Designing a minibinder against intraflagellar transport protein 25 homolog

The binder covers a surface of intraflagellar transport protein 25 homolog where strands and their surrounding loops present aromatic rings, acidic side chains and exposed backbone groups. It is a helical protein of 65 residues that meets this surface mainly through its third helix. All structures and binding changes described here are computational predictions, not experimental observations.

Target sequence: MVTRDEEKEGLVGWAGPFSQELVVVRMQDIALSANGAQIVMVSSQHENFPANNMIDGKLNTFWSTTGLYPQSFVLALPNITTVENITFYSYNVKRLTTEKSSESEPMEFKPYAEIDLQATDGSLQKVTFGNERNEARYLRFIIETGHDHFCAVYKVQVKSRLSYTTSSSLTRNILQPLFLAQIPVWGCAS

Starting binder: MLERLLRRLREVFARFPREPEGFSLEEVERKLRRAASSGSASDEDIERFLNAYIGGILSAAARQQ

Computed backbone of the complex, before any changes:
């Protein structure tokens, strides 16, 4: 049994010809509250099923809305980054619009994606979308309509490509401690 | 396992003097039993759906006050 999406960390190549520097590329979920992501706006929520449940890394907790469609939330990433893709786990969502902002505040949102999700017969909806060239600090998710009068969102995953070299001062001060010292097992979460 | 989940669902419905609009205990029990017997959804999927359904009930009740 192999594993999780996060075990796709891998060597991409050396920093240059004849270099002793190793370039490491890793796809990381940056939409985790443990990594500094935050829900900074939510259109409605039930107190027992708050929006933070979408970014706790679990597939058994969820955000439940108390209002009518449309329903929305804004996710603040820990820093401005290039978003590789987004995976959205839900029930009863029919049309999802996502927008992005690279501003220092959650404003000036621009289009990112529009997704139609199919109704399911008891299984969790799962869609992955996006492209590799979108920088974002904030992502706004708008559930335009649903397949039923209620919906639930279990998890939002945002993958970013992280690259660093083992000799870079930036890599040592910012990235290397996170990936080499603090992450006990790659892909353990789920 | 299904019977434990259905018992939990019935306890939630019992909190309300009448079924919240758009939610039907009989209808959802029938749906869950069908999904379980057909094998179209895993036990884990069924539990997630039930939890989301219960969340929907509670959220609708909070909205109506």
């Amino acid at each position: 049994m192999v594993t999780r999406d996060e075990e796709k960390e891998g060597l991409v190549g050396w920093a240059g010809p004849f270099s002793q520097e190793l370039v490491v590329v890793r796809m990381q979920d940056i939409a985790l509250s443990a990594n500094g992501a935050q829900i900074v706006m939510v259109s409605s929520q039930h107190e027992n099923f708050p929006a933070n449940n979408m970014i706790d890394g679990k597939l058994n907790t969820f955000w439940s809305t108390t209002g009518l469609y449309p329903q929305s939330f804004v996710l603040a990433l820990p820093n401005i980054t290039t978003v590789e893709n987004i995976t959205f786990y839900s029930y009863n969502v029919k049309r999802l619009t996502t927008e992005k902002s690279s501003e220092s505040e959650p404003m000036e949102f621009k289009p990112y994606a529009e997704i139609d999700l199919q109704a399911t017969d008891g299984s969790l909806q799962k869609v992955t979308f996006g492209n590799e060239r979108n920088e974002a600090r904030y992502l706004r998710f708008i559930i335009e309509t649903g397949h039923d009068h209620f919906c639930a969102v279990y998890k939002v995953q945002v993958k970013s490509r992280l690259s660093y070299t083992t000799s870079s001062s930036l890599t040592r001060n910012i990235l290397q401690p996170l990936f080499l010292a603090q992450i006990p097992v790659w892909g353990c979460a789920s | 396992m299904l019977e434990r989940l259905l018992r939990r669902l019935r306890e939630v419905f019992a909190r309300f003097p009448r079924e919240p609009e758009g939610f039907s205990l009989e209808e959802v029990e029938r749906k869950l039993r069908r999904a379980a017997s057909s094998g179209s959804a895993s036990d884990e999927d069924i539990e997630r759906f039930l939890n989301a359904y219960i969340g929907g009930i509670l959220s609708a009740a909070a909205r109506q006050q």

Each design is built from the current lead, initially the starting binder, and compared with it. Mutations always belong to the binder.

1. The first design combines E21->D and L58->I, which are predicted to hurt binding. Binder E21 only grazes target H149, while L58 rests against target H46 and F49. The mutant cannot be placed reliably. Isoleucine branches closer to the backbone and may fit these rings less well, but either mutation could be responsible.

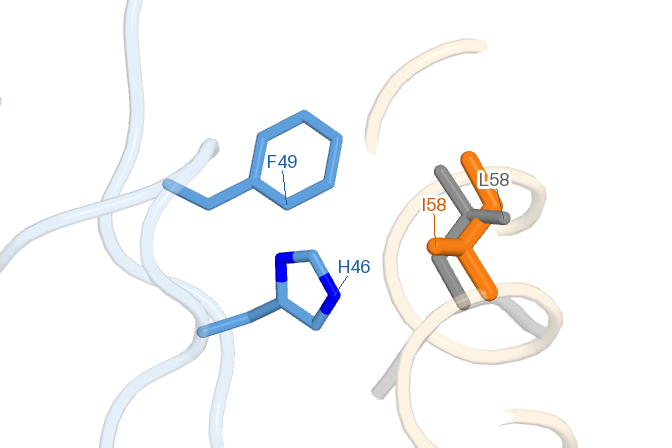
L58->I beside target H46 and F49, with the old side chain gray, the new one orange and target residues blue. These views use one predicted model apiece and draw its polar contacts as dashes; the discussion ignores those that don't recur across predictions.

2. Should A52->F be made, predicted recognition of the target improves. Alanine makes only glancing contacts, whereas phenylalanine reaches target Y91, N92, F150, C151 and A152. Elsewhere, binder K31 gains a salt bridge to target D148 and binder F49 meets target G122, while hydrogen bonds to target S64 disappear. The gain may reflect the ring or these wider adjustments. This design becomes the current lead.

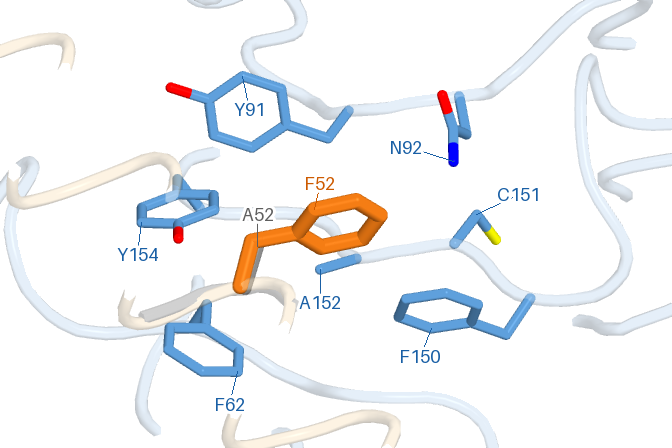
A52->F among target Y91, N92, F150, C151 and A152.

3. If the binder takes on R34->L and R48->K, its modelled engagement is severely impaired. Binder R34 forms a salt bridge with target D121, which leucine cannot do. Binder R48 hydrogen-bonds to the backbone of target L59 and lies against target Y91, L124 and Y154. No dependable complex emerges to show what lysine retains.

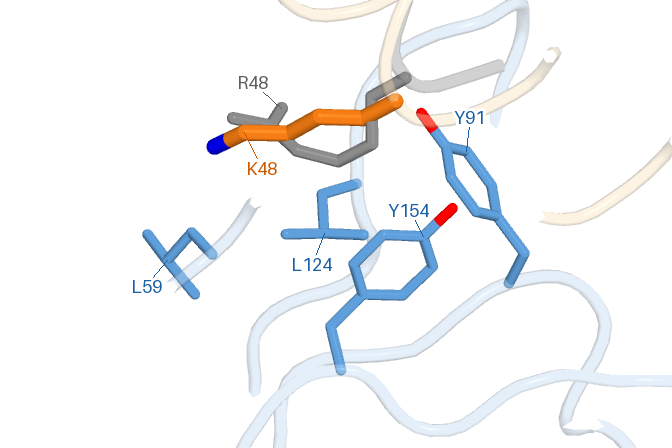
R48->K overlaid on the earlier design's pose, near target L59, Y91, L124 and Y154.

4. Evaluated together, D45->I and F52->L greatly hurt predicted binding. In the current lead, binder D45 touches target S123 and makes a backbone hydrogen bond to target Y91, while binder F52 contacts the patch around target F150. The mutant's placement is uncertain, so losing the acid cannot be separated from losing the ring.

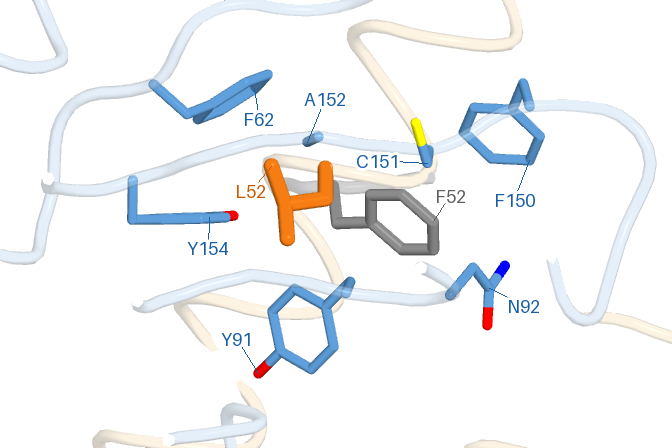
F52->L overlaid on the earlier design's pose, near target Y91, N92, F150 and A152.

5. With F49->K and G56->N, recognition is expected to deteriorate sharply. Binder F49 lies against target Y91 and G122, and binder G56 just brushes target S64 and F150. The mutant finds no convincing bound arrangement. Charged lysine may be a poor substitute for the ring, and asparagine may need more room than glycine leaves.

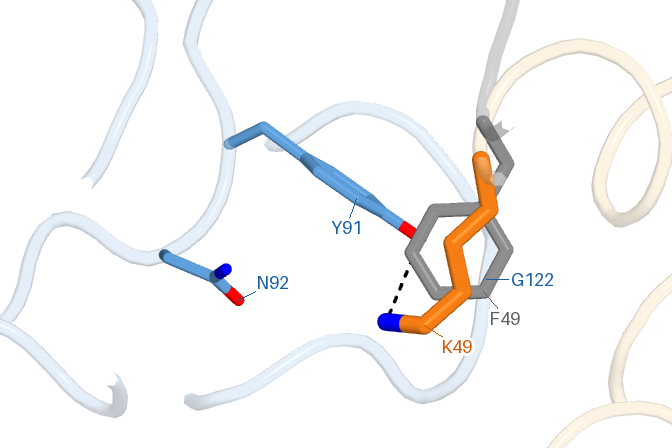
Binder F49->K beside target Y91, N92 and G122.

6. If the binder takes on A35->P and S59->L, its predicted engagement is about the same. Proline sits closer to target D121 and G122 than alanine does. Leucine keeps serine's contact with target H46 and adds target F49, S64 and T66, although binder R63 stops leaning on that threonine. Broader contact brings no clear benefit, and neither mutation is kept.

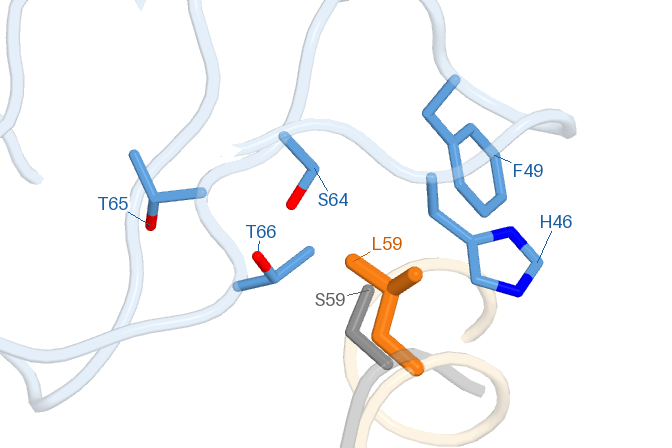
S59->L beside target H46, F49, S64 and T66.

7. Evaluated alone, R48->K hurts predicted binding. Lysine keeps the hydrogen bond to target L59 and contact with target Y91 and L124, but exchanges packing against target Y154 for a backbone hydrogen bond. Arginine's flat guanidinium group probably suits these aromatic surroundings better. The loss is smaller than in design 3, suggesting that R34->L adds to the damage there.

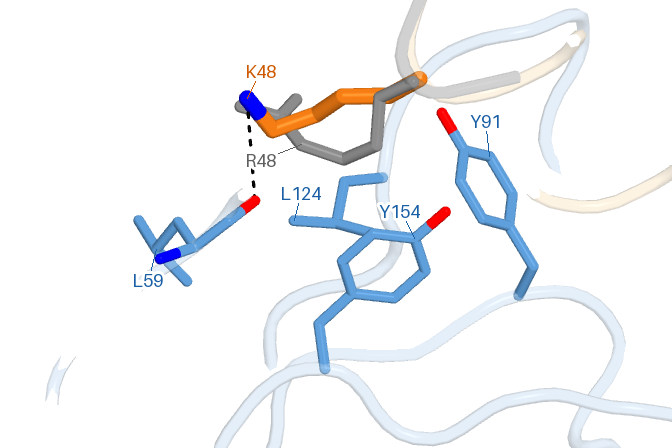
R48->K among target L59, Y91, L124 and Y154.

8. Should F49->Y and N51->D be made, modelled recognition improves. Like phenylalanine, tyrosine rests on target Y91 and G122 and makes a backbone hydrogen bond to the former. Aspartate, like asparagine, only skims target F62. These unchanged contacts do not explain the gain. Both mutations enter the current lead.

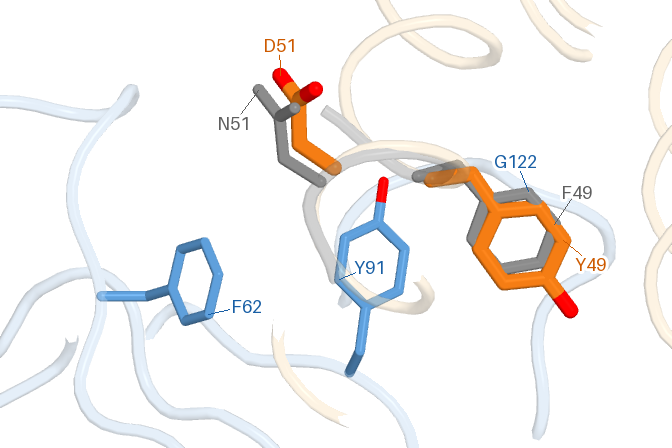
Binder F49->Y and N51->D beside target F62, Y91 and G122.

9. With A62->S, engagement is predicted to be preserved. Alanine scarcely reaches target H46, whereas serine hydrogen-bonds to it. Such a bond may do little more than replace bonds to water. The mutation is not carried forward.

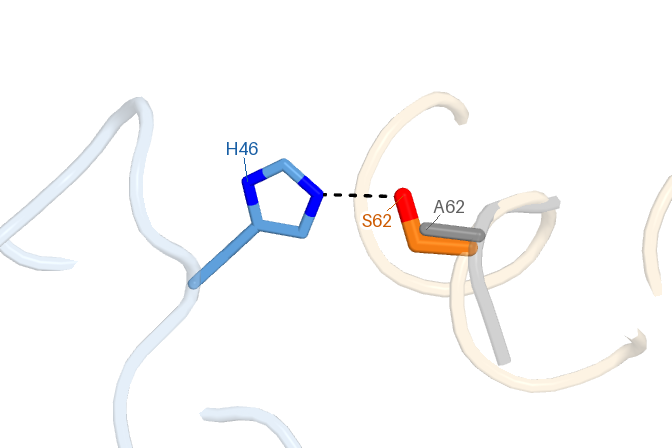
A62->S beside target H46.

10. The pairing of D45->H with Y53->F hurts computed binding. Histidine loses aspartate's contact with target S123, and the backbone hydrogen bonds from binder positions 45 and 49 to target Y91 disappear. Phenylalanine still meets target F150 as tyrosine does. The contacts point toward position 45, although this design does not isolate it.

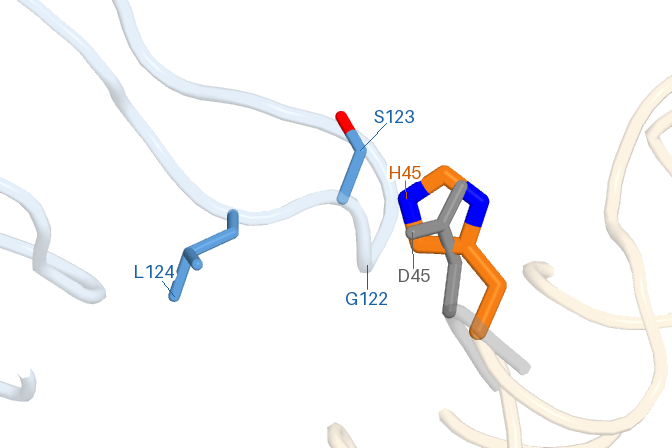
D45->H beside target G122, S123 and L124.

11. Should A41->S and R48->H be made, predicted recognition deteriorates greatly. Serine turns a faint contact into a hydrogen bond to the backbone of target D121. Histidine retains arginine's hydrogen bonds but no longer reaches target L124. Its shorter reach and usually neutral charge may matter, though serine could share responsibility.

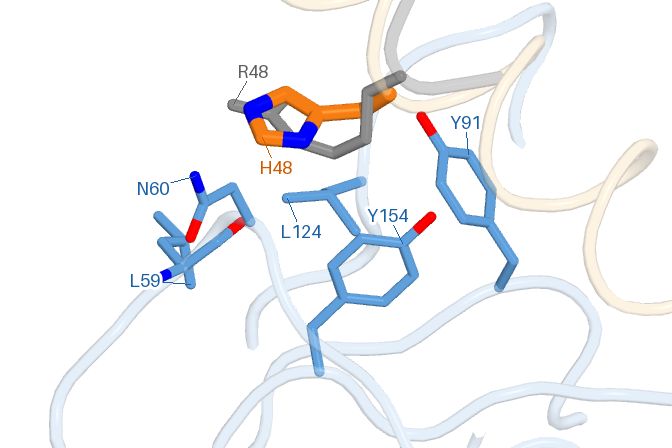
R48->H among target L59, Y91, L124 and Y154.

12. If the binder takes on R48->W, its expected engagement is severely impaired, and no trustworthy placement remains. A rigid indole probably cannot follow arginine past target Y91, L124 and Y154 to the backbone of target L59. Together with lysine and histidine, it suggests that this position favors arginine's combination of length, flexibility and a flat, charged tip.

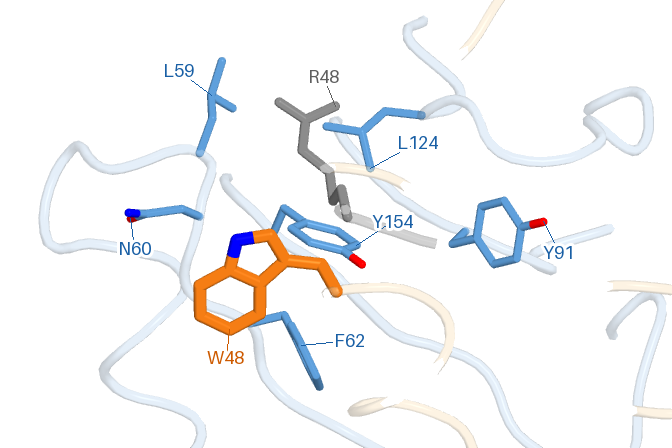
R48->W among target L59, F62, Y91, L124 and Y154.

13. Tested together, Y49->L and S59->N greatly hurt modelled binding. Leucine keeps tyrosine's contact with target Y91 but loses target G122. Where serine simply touches target H46, asparagine hydrogen-bonds to target H46 and S64 and reaches T66. The missing ring may outweigh these additions, but the effects are not separated.

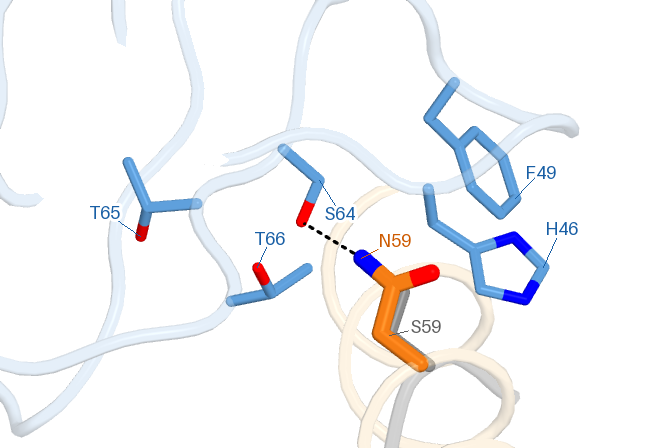
S59->N beside target H46, F49, S64 and T66.

14. With I46->L and F52->A, recognition is predicted to improve greatly. Neither residue at binder position 46 contacts the target consistently, and restoring alanine gives up the ring's packing. However, binder D45 now touches target L124 and hydrogen-bonds to its backbone, and binder Y53 bonds to target N92, although binder Y49 loses its backbone bond to target Y91. Phenylalanine is favorable in design 2, but in this altered sequence a small residue may let the helix settle differently. Neither mutation can be credited alone, and both pass into the current lead.

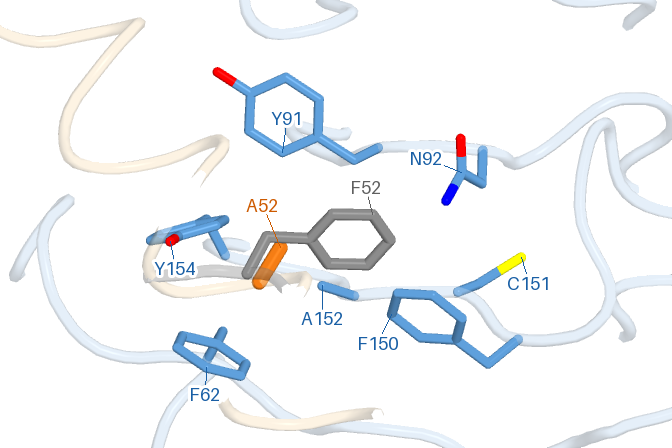
F52->A among target F62, Y91, F150, A152 and Y154.

15. If the binder takes on D45->L and A52->Y, its computed engagement is badly impaired, leaving the bound arrangement unresolved. Leucine's side chain cannot replace aspartate's hydrogen bond to the backbone of target L124. Tyrosine returns bulk beside target Y91 and F150, where alanine makes little contact. Either change could unseat the helix.

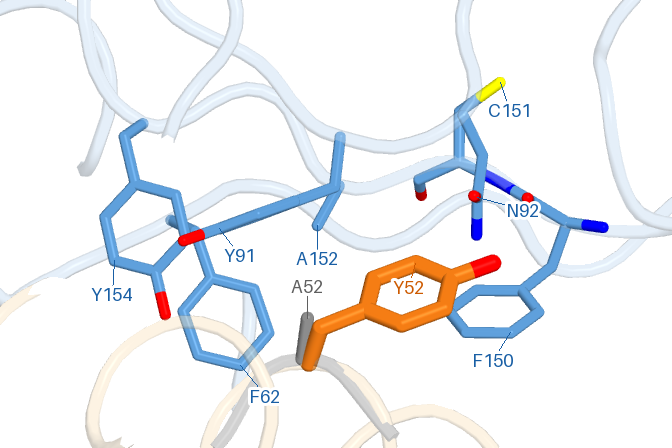
A52->Y overlaid on the earlier design's pose, near target F62, Y91, F150 and A152.

16. On its own, Y49->V greatly hurts predicted binding. Valine still touches target Y91 and G122, but binder D45 loses its hold on target L124, and binder Y53 loses its bond to target N92. The aromatic ring may therefore help position neighboring residues. Valine's weak preference for helices could also contribute.

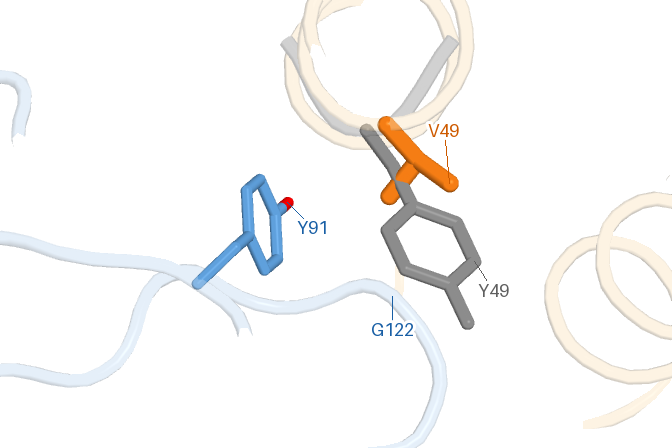
Y49->V beside target Y91 and G122.

17. Should K31->L and Y53->N be made, modelled recognition deteriorates sharply. Binder K31 forms a salt bridge with target D148, while binder Y53 hydrogen-bonds to target N92 and D148 and lies against target F150. The mutant has no reliable placement, but uncharged leucine and short asparagine probably cannot maintain this network.

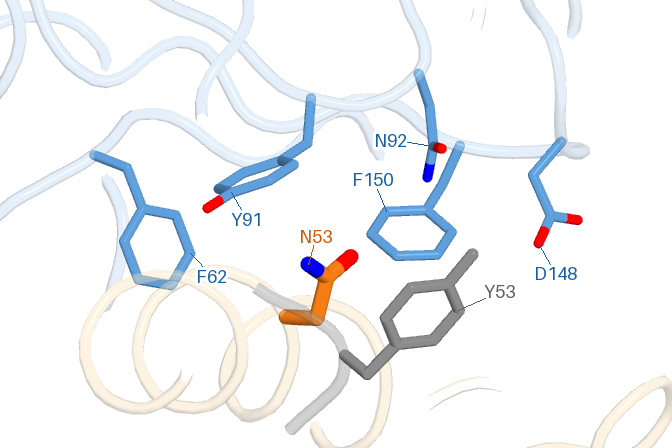
Y53->N overlaid on the earlier design's pose, near target N92, D148 and F150.

18. With Y49->Q and L58->H, engagement is expected to be severely impaired. Glutamine keeps target Y91 but loses G122, and binder D45 again releases target L124. Histidine only brushes target H46 and F49, whereas leucine sits against the latter. Both mutations plausibly give up useful nonpolar contact.

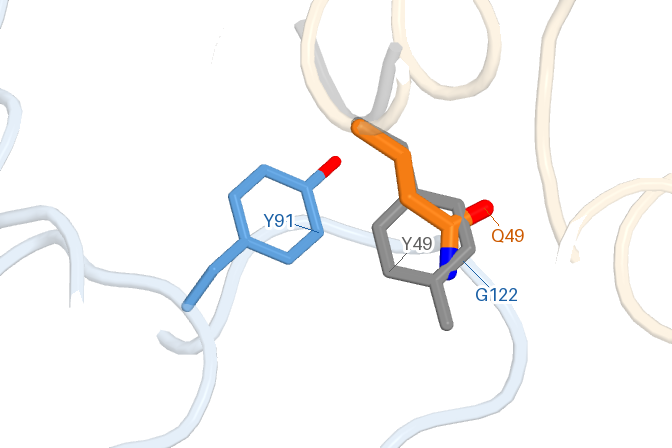
Y49->Q beside target Y91 and G122.

The best design overall is design 14, which differs from the start by I46->L, F49->Y and N51->D. Its interface is modelled with confidence, and its predicted binding is far better than that of the starting binder.

Final binder: MLERLLRRLREVFARFPREPEGFSLEEVERKLRRAASSGSASDEDLERYLDAYIGGILSAAARQQ

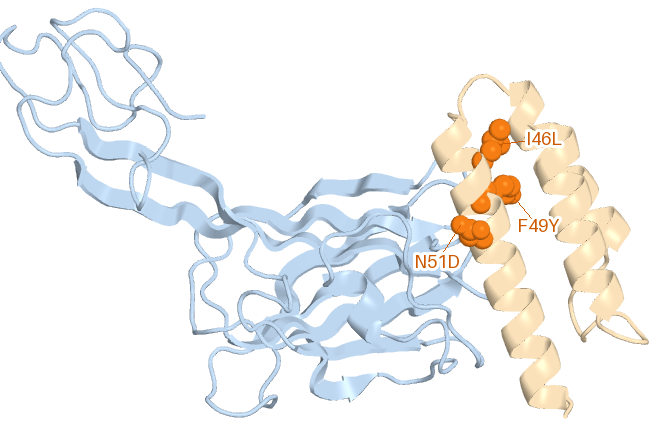
The final complex, with the target pale blue, the binder pale orange and side chains that differ from the start as orange spheres.

The predictions favor an interface carried by binder positions 45, 48, 49 and 53 on the third helix. Aspartate at 45 engages the backbone of target L124, and arginine at 48 reaches across target Y91 and Y154 to L59. An aromatic residue at 49 covers target Y91 and G122, while tyrosine at 53 links target N92, D148 and F150. In support, binder K31 and R34 pair with target D148 and D121, and binder L58 covers target F49. Alanine at 52 is favored together with leucine at 46, as is aspartate at 51 with tyrosine at 49.

The clearest changes to avoid are replacing binder R48 and removing the ring at binder position 49. The case for keeping binder K31, D45, Y53 and L58 rests on paired mutations and is less certain. Extra contacts near target H46 bring no evident predicted gain, so preserving the central network takes priority over adding to its edge.